# Reading the Face of a Three-Helix Binder on a TetR-Family Regulator

The target is a TetR/AcrR family transcriptional regulator from Actinomycetes, and the sequence used here may be only one domain of it. Proteins of this family are typically helical and regulate genes by binding DNA.

Target sequence: MLVERAATMLAAREPVSLRSLVAGTGVSTMAVYTHFDGMAGLWAEVRREGFLRLGDRLAQVPSTDDPVHDLAALGAAYQRSAAEHPDLYRAMFDAAHDLVDPAVASRSFDLLVDAAARAREAGRFAPDTDPLGVATRFWASGHGLAMLGLTGVLPAEVVQDQARQVSVAFCVHAGDDRERAERSVSAGWPVGPTAGPGGRS

The binder is a minibinder of three helices. In each round, one or more replacements are made together in the template, meaning the best design so far.

Starting binder sequence: SSREFRKLRDLVEELSEKLEELIDSIPFKDPEIKERFLSDFRRISRLFSELMRSVRPDRPPTDDEFDEIYFILGEYYYLAALLLYLR

The two are predicted to dock like this:
Amino acid sequence: MLVERAATMLAAREPVSLRSLVAGTGVSTMAVYTHFDGMAGLWAEVRREGFLRLGDRLAQVPSTDDPVHDLAALGAAYQRSAAEHPDLYRAMFDAAHDLVDPAVASRSFDLLVDAAARAREAGRFAPDTDPLGVATRFWASGHGLAMLGLTGVLPAEVVQDQARQVSVAFCVHAGDDRERAERSVSAGWPVGPTAGPGGRS
Amino acid sequence: SSREFRKLRDLVEELSEKLEELIDSIPFKDPEIKERFLSDFRRISRLFSELMRSVRPDRPPTDDEFDEIYFILGEYYYLAALLLYLR
Repeated sequence: MLVERAATMLAAREPVSLRSLVAGTGVSTMAVYTHFDGMAGLWAEVRREGFLRLGDRLAQVPSTDDPVHDLAALGAAYQRSAAEHPDLYRAMFDAAHDLVDPAVASRSFDLLVDAAARAREAGRFAPDTDPLGVATRFWASGHGLAMLGLTGVLPAEVVQDQARQVSVAFCVHAGDDRERAERSVSAGWPVGPTAGPGGRS
Repeated sequence: SSREFRKLRDLVEELSEKLEELIDSIPFKDPEIKERFLSDFRRISRLFSELMRSVRPDRPPTDDEFDEIYFILGEYYYLAALLLYLR
């Protein structure tokens, strides 16, 4: 509750004091100081909790025998998480002006690195592929697209389409066959019923 | 198709303009950091210029040309992610 509450207030740029945060929750300001070392400690915990939740969500994506499918499925889960919790997503990155790199979300990033390494071992990516470099490009482009969507620069449907197409391009650039990459990405990141009951083909 | 490729070209051009404006609008405290962003921006812009020189108007774009323009878009989205942290 406090994590989501603080994330919502931070994203809305509301004046935040320890008293206003805990008002009506039954938590005393002293209890927050005891557990979080004041507001600075609380904000650090909110950001860390946001990254942990993202990592847990991505860890629930099943690994398959198709590592390119798995990369796409991780991308889809990433975009879904950002859209479902936009205030928390913004708070995770807004308070991190010290240029938080992908290692801060280490579990999420490790899943991308693992899938890229498996793609190299399977011969989908070139033998000299750097899985860290691939994972970095997937994460960074996904984050940029999510923020462009949340800030209203790009429509949500454009964000989804661009994320899928960029994923194919990154895989082909890493050595994958274009038609295989397209099939794998389509399977891992289907054009979705998450857009609602529209039923469009 | 040629129509799809032209839409992507237009998107790259629009993103390029918006990212250049964003770099110019950020009050960088360290001019070396600003120069790093400009260097990345110029590198991606060069990739795009090279692609546009190689594209033939008398034939449909190739699969390699589609792969390359999407790669360039991905590079611009990467740059956008870093710049949006600084706002």

The site on the target is mostly helical. Its greasy parts include Phe93, Trp139, Ala140, Leu145, Leu148, Val166, Ala169 and Phe170. Polar and charged groups sit among them: Arg137, Ser141, His143, Gln162, Gln165, His173 and Arg178. Loop residues Ala95, Val153 and Leu154 lie at the edges.

The binder meets this surface mainly through its third helix. At one end, binder Asp63 pairs with target Arg178. In the middle, binder Tyr77 reaches into a pocket lined by target Ser141, Leu145, Leu148, Gln162 and Val166. Further along, binder Tyr85 rests against target Phe93. Every structure and every outcome below comes from computation; nothing here was measured at the bench.

## Leu8Val, Phe71Trp and Leu86Phe

Before I put Leu8Val, Phe71Trp and Leu86Phe on the order sheet, tell me: do they hurt binding to the target?

Yes, predicted binding suffers, and the template stays as it is. Binder Phe71, on helix 3, lies against target Phe170 and His173. Leu8, on helix 1, only grazes target Gln162, and Leu86, near the end of helix 3, has no steady partner. With all three replaced, the model no longer settles on a reliable placement. Tryptophan is bulkier than phenylalanine and may crowd its spot, but the three changes cannot be separated.

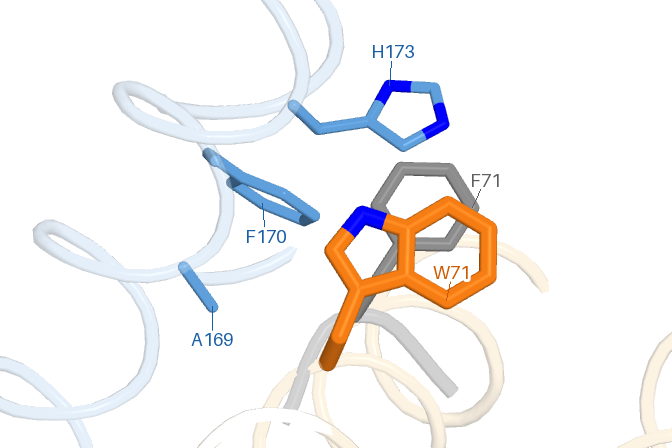
Close-up of Phe71Trp, with the old side chain in gray, the new one in orange, and target residues Ala169, Phe170 and His173 in blue. In every panel, a dashed line is a polar contact in that particular model; the discussion ignores those that don't recur across predictions.

## Glu68Arg and Arg87Pro

Is it true that Glu68Arg and Arg87Pro would leave binding to the target unaffected?

Yes, predicted binding is essentially unaffected, so the template is kept. Binder Glu68 is on helix 3 and Arg87 is the final residue, in a loop. Neither has a steady target contact before or after replacement, which probably explains the small effect, even though Glu68Arg reverses a charge. The model does show binder Tyr77 losing its packing against target Gln162, without any clear cost to the prediction.

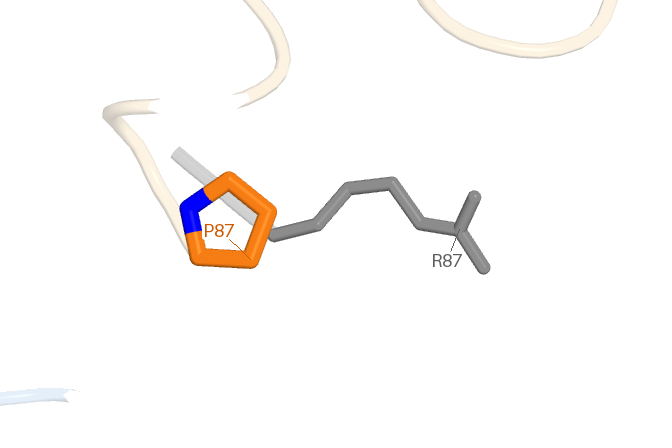
Close-up of Arg87Pro, with the old binder laid onto the new pose; no target residue is close enough to be drawn.

## Glu68Met, Phe71Val and Glu75Asn

Would the Glu68Met, Phe71Val and Glu75Asn variant outcompete the template for the target?

No, the prediction is that it would lose, and the template holds. Two of these helix 3 positions have work to do. Binder Phe71 covers target Phe170 and His173, and binder Glu75 forms a salt bridge with target Arg137. Glu68 has no steady contact. Valine is smaller than phenylalanine and has no ring, while asparagine has no charge to offer an arginine. Either loss could contribute, but the variant's interface is too uncertain to say which matters.

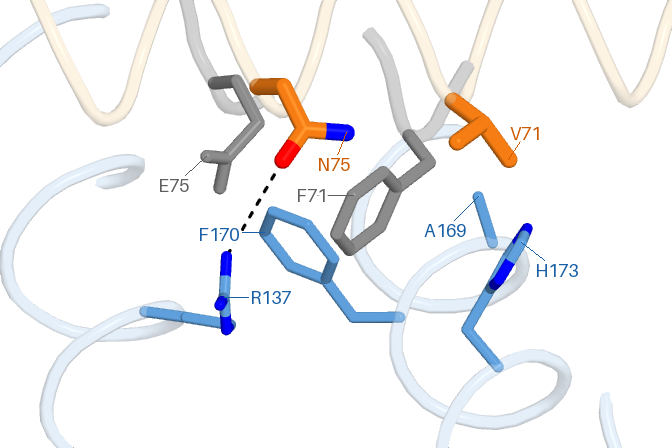
Close-up of Phe71Val and Glu75Asn, with target residues Arg137, Ala169, Phe170 and His173.

## Tyr77Gln and Tyr85Ile

Does the pair Tyr77Gln and Tyr85Ile improve binding, or is it a liability?

It's a predicted liability, and the template does not change. Binder Tyr77 fills the pocket between target Leu145, Leu148 and Val166 while hydrogen bonding to target Gln162. Binder Tyr85, two turns further along helix 3, packs on target Phe93. Glutamine keeps some polarity but gives up the ring, and isoleucine is greasy but not aromatic. Losing two aromatic side chains at once plausibly weakens the modelled fit, though the shares of the two positions stay unknown.

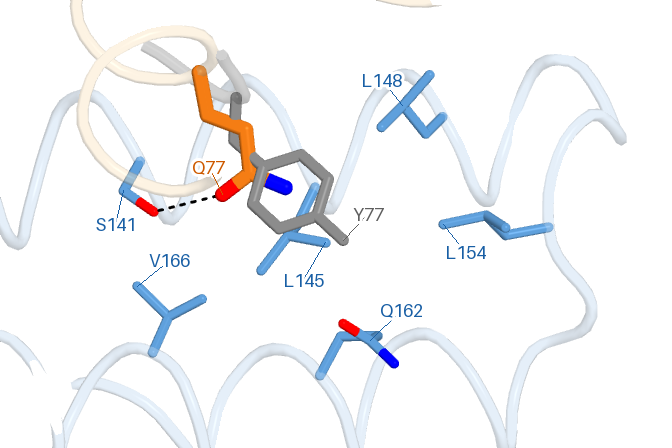
Close-up of Tyr77Gln, with target residues Ser141, Leu145, Leu148, Leu154, Gln162 and Val166.

## Asp67Glu, Glu68Ala and Tyr78Phe

Is the combination of Asp67Glu, Glu68Ala and Tyr78Phe an upgrade over the template for binding?

No, it's a predicted downgrade, so the template carries on. All three positions are on helix 3. Binder Asp67 packs on target Val172, binder Tyr78 lies on target Ala140, and Glu68 makes no steady contact. The replacements look mild: one acid for another, a shortened side chain, and a tyrosine stripped of its hydroxyl. Yet the model loses confidence in the docked arrangement. The starting contacts alone do not explain why such modest changes should cost this much.

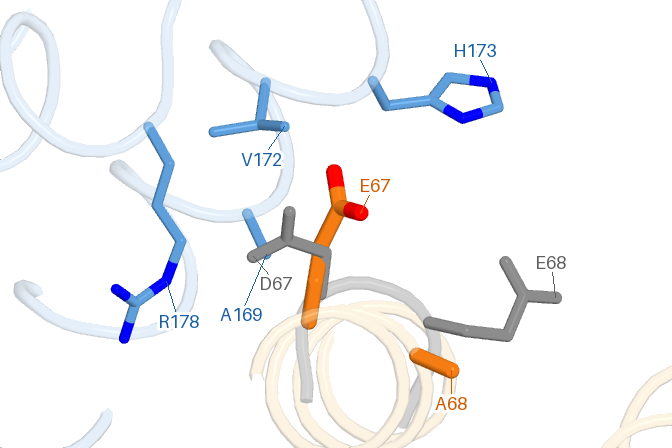
Close-up of Asp67Glu and Glu68Ala, with target residues Ala169, Val172, His173 and Arg178.

## Asp67Ser, Tyr70Thr and Glu75Ile

Before I put Asp67Ser, Tyr70Thr and Glu75Ile on the order sheet, tell me: do they hurt binding to the target?

Yes, binding is predicted to suffer, and the template is retained. Binder Asp67 touches target Val172, binder Tyr70 packs on target Gln165, and binder Glu75 pairs with target Arg137. The new set removes two negative charges and one aromatic ring. Since the target offers arginines at this site, the lost charge may be part of the problem. The variant has no dependable modelled interface, so no single replacement can be blamed.

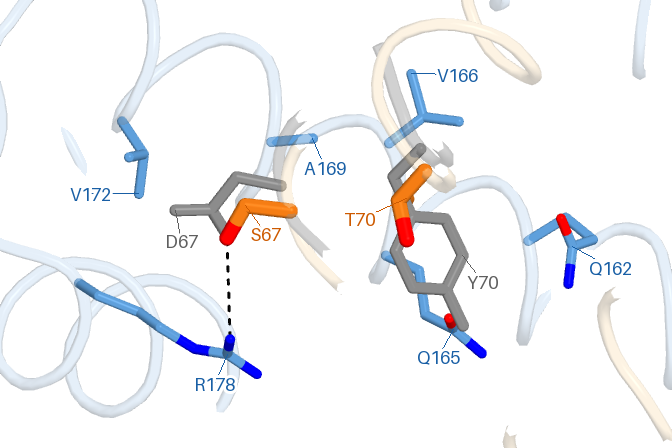
Close-up of Tyr70Thr and Asp67Ser, with target residues Gln162, Gln165, Val166, Ala169, Val172 and Arg178.

## Leu11Thr, Tyr70Glu and Gly74Leu

Is it true that Leu11Thr, Tyr70Glu and Gly74Leu would leave binding to the target unaffected?

No, binding is predicted to drop, leaving the template in place. Binder Leu11, on helix 1, lightly touches target Gln162, and binder Tyr70 packs on target Gln165. Binder Gly74 sits where helix 3 passes close to target Ser141, Val166 and Phe170. Leucine adds considerable bulk at that close approach, which may push the helices apart. That is an inference, because the other two replacements arrive at the same time and the variant's pose is unreliable.

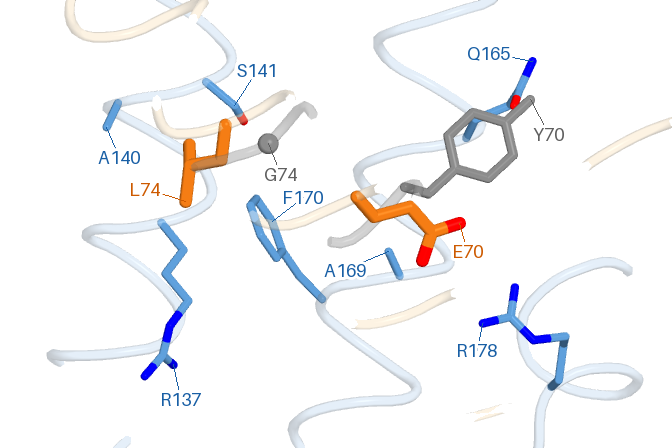
Close-up of Tyr70Glu and Gly74Leu, with target residues Arg137, Ala140, Ser141, Gln165, Ala169, Phe170 and Arg178.

## Tyr77Phe, Tyr78Gln and Tyr85Met

Would the Tyr77Phe, Tyr78Gln and Tyr85Met variant outcompete the template for the target?

No, it is expected to lose, and the template survives. Three helix 3 tyrosines change together. Binder Tyr77 occupies the pocket and bonds to target Gln162, Tyr78 covers target Ala140, and Tyr85 meets target Phe93. Phenylalanine keeps the ring at 77 but cannot make the side-chain hydrogen bond, while glutamine and methionine remove rings at the other two places. The combined loss of aromatic and polar contacts is a reasonable suspect, with no way to divide it.

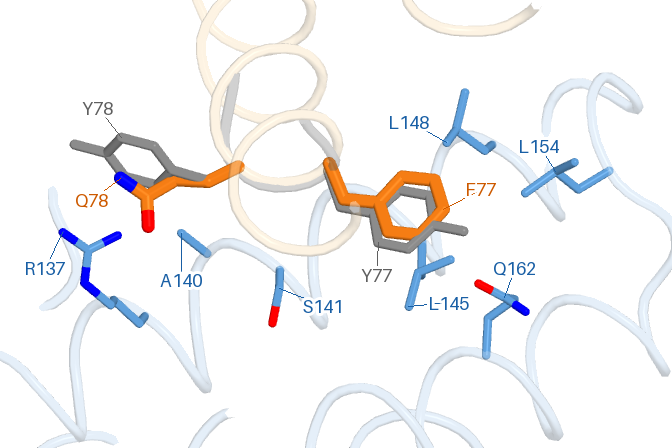
Close-up of Tyr77Phe and Tyr78Gln, with the variant laid onto the earlier design's pose and target residues Arg137, Ala140, Ser141, Leu145, Leu148, Leu154 and Gln162.

## Phe71Ala and Tyr85Phe

Does the pair Phe71Ala and Tyr85Phe improve binding, or is it a liability?

It's a liability by prediction, and the template remains. Binder Phe71 packs on target Phe170 and His173, and binder Tyr85 on target Phe93. Alanine leaves little side chain to cover the first patch. Phenylalanine preserves the ring at the second and drops only a hydroxyl. The larger loss of surface is at 71, so that change may weigh more, but the pair was never split and the modelled pose is not trustworthy.

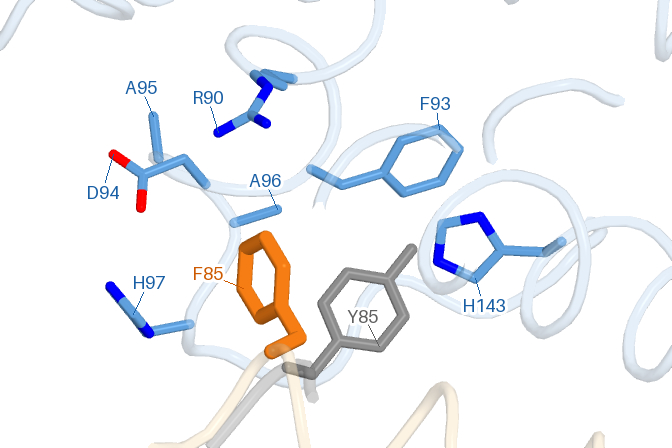
Close-up of Tyr85Phe, with the variant laid onto the earlier design's pose and target residues Arg90, Phe93, Asp94, Ala95, Ala96, His97 and His143.

## Glu14Leu, Glu75Asn and Ala81Gly

Is the combination of Glu14Leu, Glu75Asn and Ala81Gly an upgrade over the template for binding?

Yes, it's a large predicted upgrade, and this design becomes the new template. The gain comes despite a loss: binder Glu75 gives up its salt bridge to target Arg137, and Asn75 only brushes target Phe170. Glu14, on helix 1, has no steady contact before or after its change to leucine. At 81, packing on target His143 gives way to light touches on Ala140, His143 and Gly144. Nearby, binder Tyr78 gains packing on target Thr136 and Arg137, and binder Leu82 on target Ala140. Glycine's small size may let the helix settle more closely here, though the credit belongs to the set.

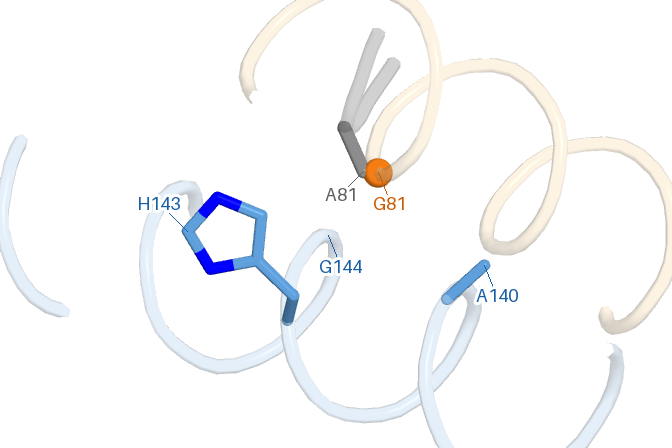
Close-up of Ala81Gly, with target residues Ala140, His143 and Gly144.

## Leu11Phe, Tyr77Lys and Leu86Ala

Before I put Leu11Phe, Tyr77Lys and Leu86Ala on the order sheet, tell me: do they hurt binding to the target?

Yes, predicted binding suffers badly, and the template from the previous round stays. In that template, binder Leu11 packs on target Gln162, and binder Tyr77 still fills its pocket and bonds to the same glutamine. Leu86 has no steady contact. Lysine puts a positive charge where target Leu145, Leu148 and Val166 offer a greasy lining, a likely mismatch. The other two replacements may add to the damage.

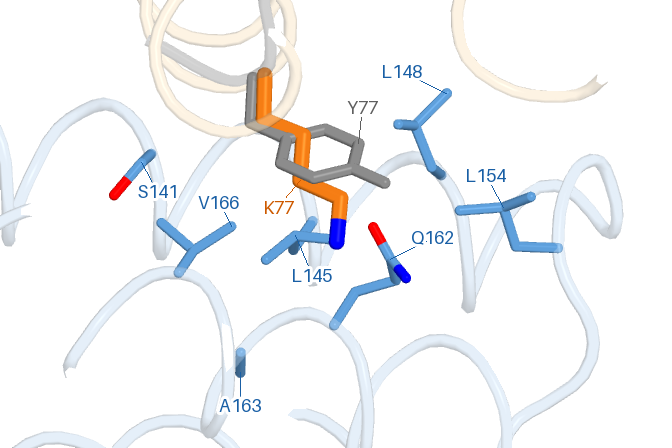
Close-up of Tyr77Lys, with the variant laid onto the earlier design's pose and target residues Ser141, Leu145, Leu148, Leu154, Gln162, Ala163 and Val166.

## Glu13Asp and Asp40Glu

Is it true that Glu13Asp and Asp40Glu would leave binding to the target unaffected?

No, binding is predicted to rise, and the pair is carried forward in a new template. Binder residue 13 is on helix 1 and residue 40 on helix 2. Neither has a steady target contact in either version, and each replacement swaps one acid for the other, so the charge is unchanged. The contacts offer no explanation for the gain. An indirect effect through the binder's own fold is possible, but nothing here demonstrates it.

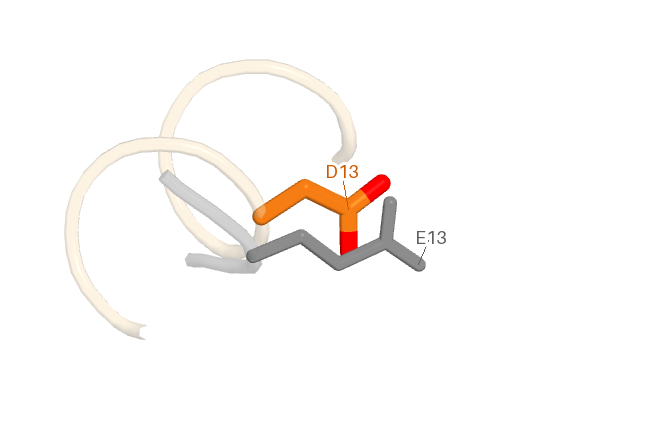
Close-up of Glu13Asp; no target residue is close enough to be drawn.

## Leu73Trp and Gly74Ser

Would the Leu73Trp and Gly74Ser variant outcompete the template for the target?

No, the prediction is that it would lose heavily, and the template is unchanged. These neighbours on helix 3 make only light contacts: binder Leu73 with target Gln162, and binder Gly74 with target Ser141, Val166 and Phe170. Both replacements add bulk, tryptophan far more than serine. Crowding is a plausible reason for the loss of a stable modelled interface, but the two effects cannot be told apart.

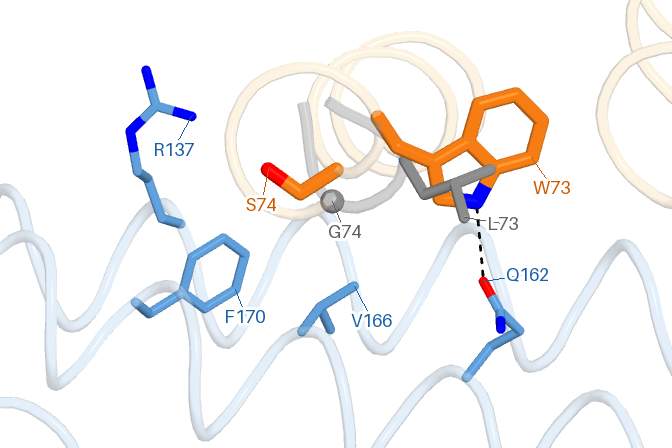
Close-up of Gly74Ser and Leu73Trp, with target residues Arg137, Gln162, Val166 and Phe170.

## Asp63Glu, Phe71Tyr and Ala80Ile

Does the set Asp63Glu, Phe71Tyr and Ala80Ile improve binding, or is it a liability?

It improves predicted binding, and the set joins the template. Binder Asp63 packs on target Arg178 in the previous template, while Glu63 forms a salt bridge with it. Tyr71 keeps the packing on target Phe170 and His173 that Phe71 had. Ile80 touches target Leu148 as well as Gly144, and binder Tyr78 gains packing on target Ser141. One blemish appears: binder Arg43 now lies near target Arg137, like charge facing like. The restored charge pairing at 63 may help, but the three replacements share the credit.

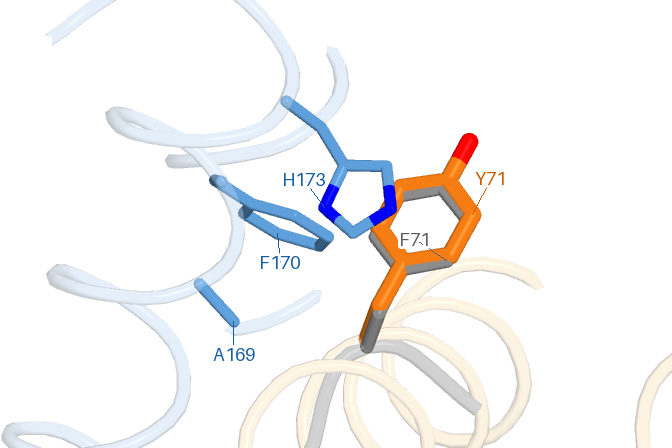
Close-up of Phe71Tyr, with target residues Ala169, Phe170 and His173.

## Leu11Phe, Leu73Phe and Gly81Val

Is the combination of Leu11Phe, Leu73Phe and Gly81Val an upgrade over the template for binding?

No, it's a severe downgrade by prediction, and the template stands. Binder Leu11 packs on target Gln162, Leu73 touches the same residue lightly, and Gly81 runs close to target Ala140, His143 and Gly144. Each replacement is larger than what it displaces. Added bulk at these close approaches may prevent the helices from seating, although which position does the most harm is unresolved.

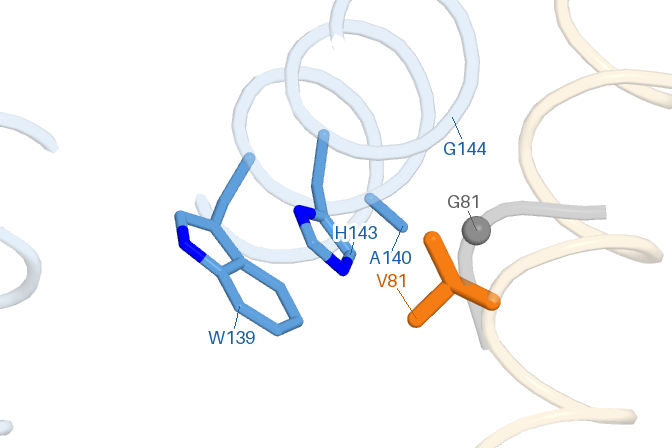
Close-up of Gly81Val, with target residues Trp139, Ala140, His143 and Gly144.

## The design that comes out on top

The overall best is the template formed by Asp63Glu, Phe71Tyr and Ala80Ile, added to Glu14Leu, Glu75Asn, Ala81Gly, Glu13Asp and Asp40Glu. It is predicted to bind far better than the starting design, with a confident modelled interface. Whether it binds in reality is unknown.

Final binder sequence: SSREFRKLRDLVDLLSEKLEELIDSIPFKDPEIKERFLSEFRRISRLFSELMRSVRPDRPPTEDEFDEIYYILGNYYYLIGLLLYLR

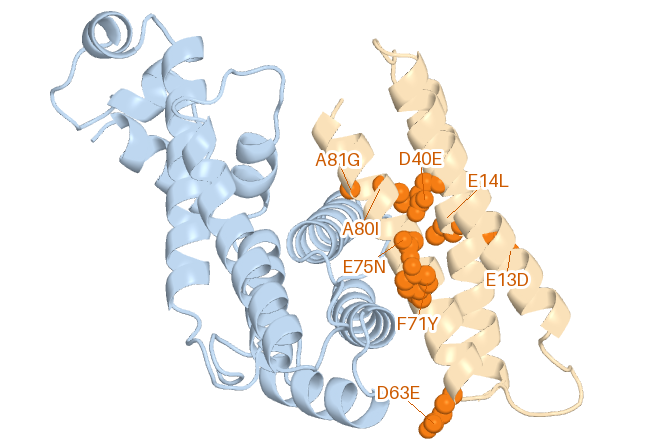
The whole final complex, with the target in pale blue, the binder in pale orange, and the side chains that differ from the start shown as orange spheres.

## What this target wants from a binder

The predictions favor a third helix that presents aromatic side chains along one face. Tyr77 is the centrepiece, combining a ring for the greasy pocket with a hydrogen bond to target Gln162; glutamine, phenylalanine and lysine there all appear in losing sets. Tyr70, Tyr78 and Tyr85 are also best left as tyrosine on this evidence. Position 71 wants a ring of moderate size: phenylalanine and tyrosine both serve, while tryptophan, valine and alanine occur only in variants that fared worse.

Near target Arg178, acidic side chains suit the site. In the final model, binder Glu63, Asp64 and Asp67 all form salt bridges with it. Position 75 is less settled, because asparagine appears in one losing set and in the much improved one, where it ends up hydrogen bonded to target Arg137.

Where the helix runs close to the target, small is safer. Gly74 and Gly81 are worth keeping, and bulky aromatics at 11 and 73 are worth avoiding. Nearly all these replacements were tried in company, so each lesson is a strong hint about a position rather than proof. The gain with Glu13Asp and Asp40Glu is a reminder that contacts do not explain everything.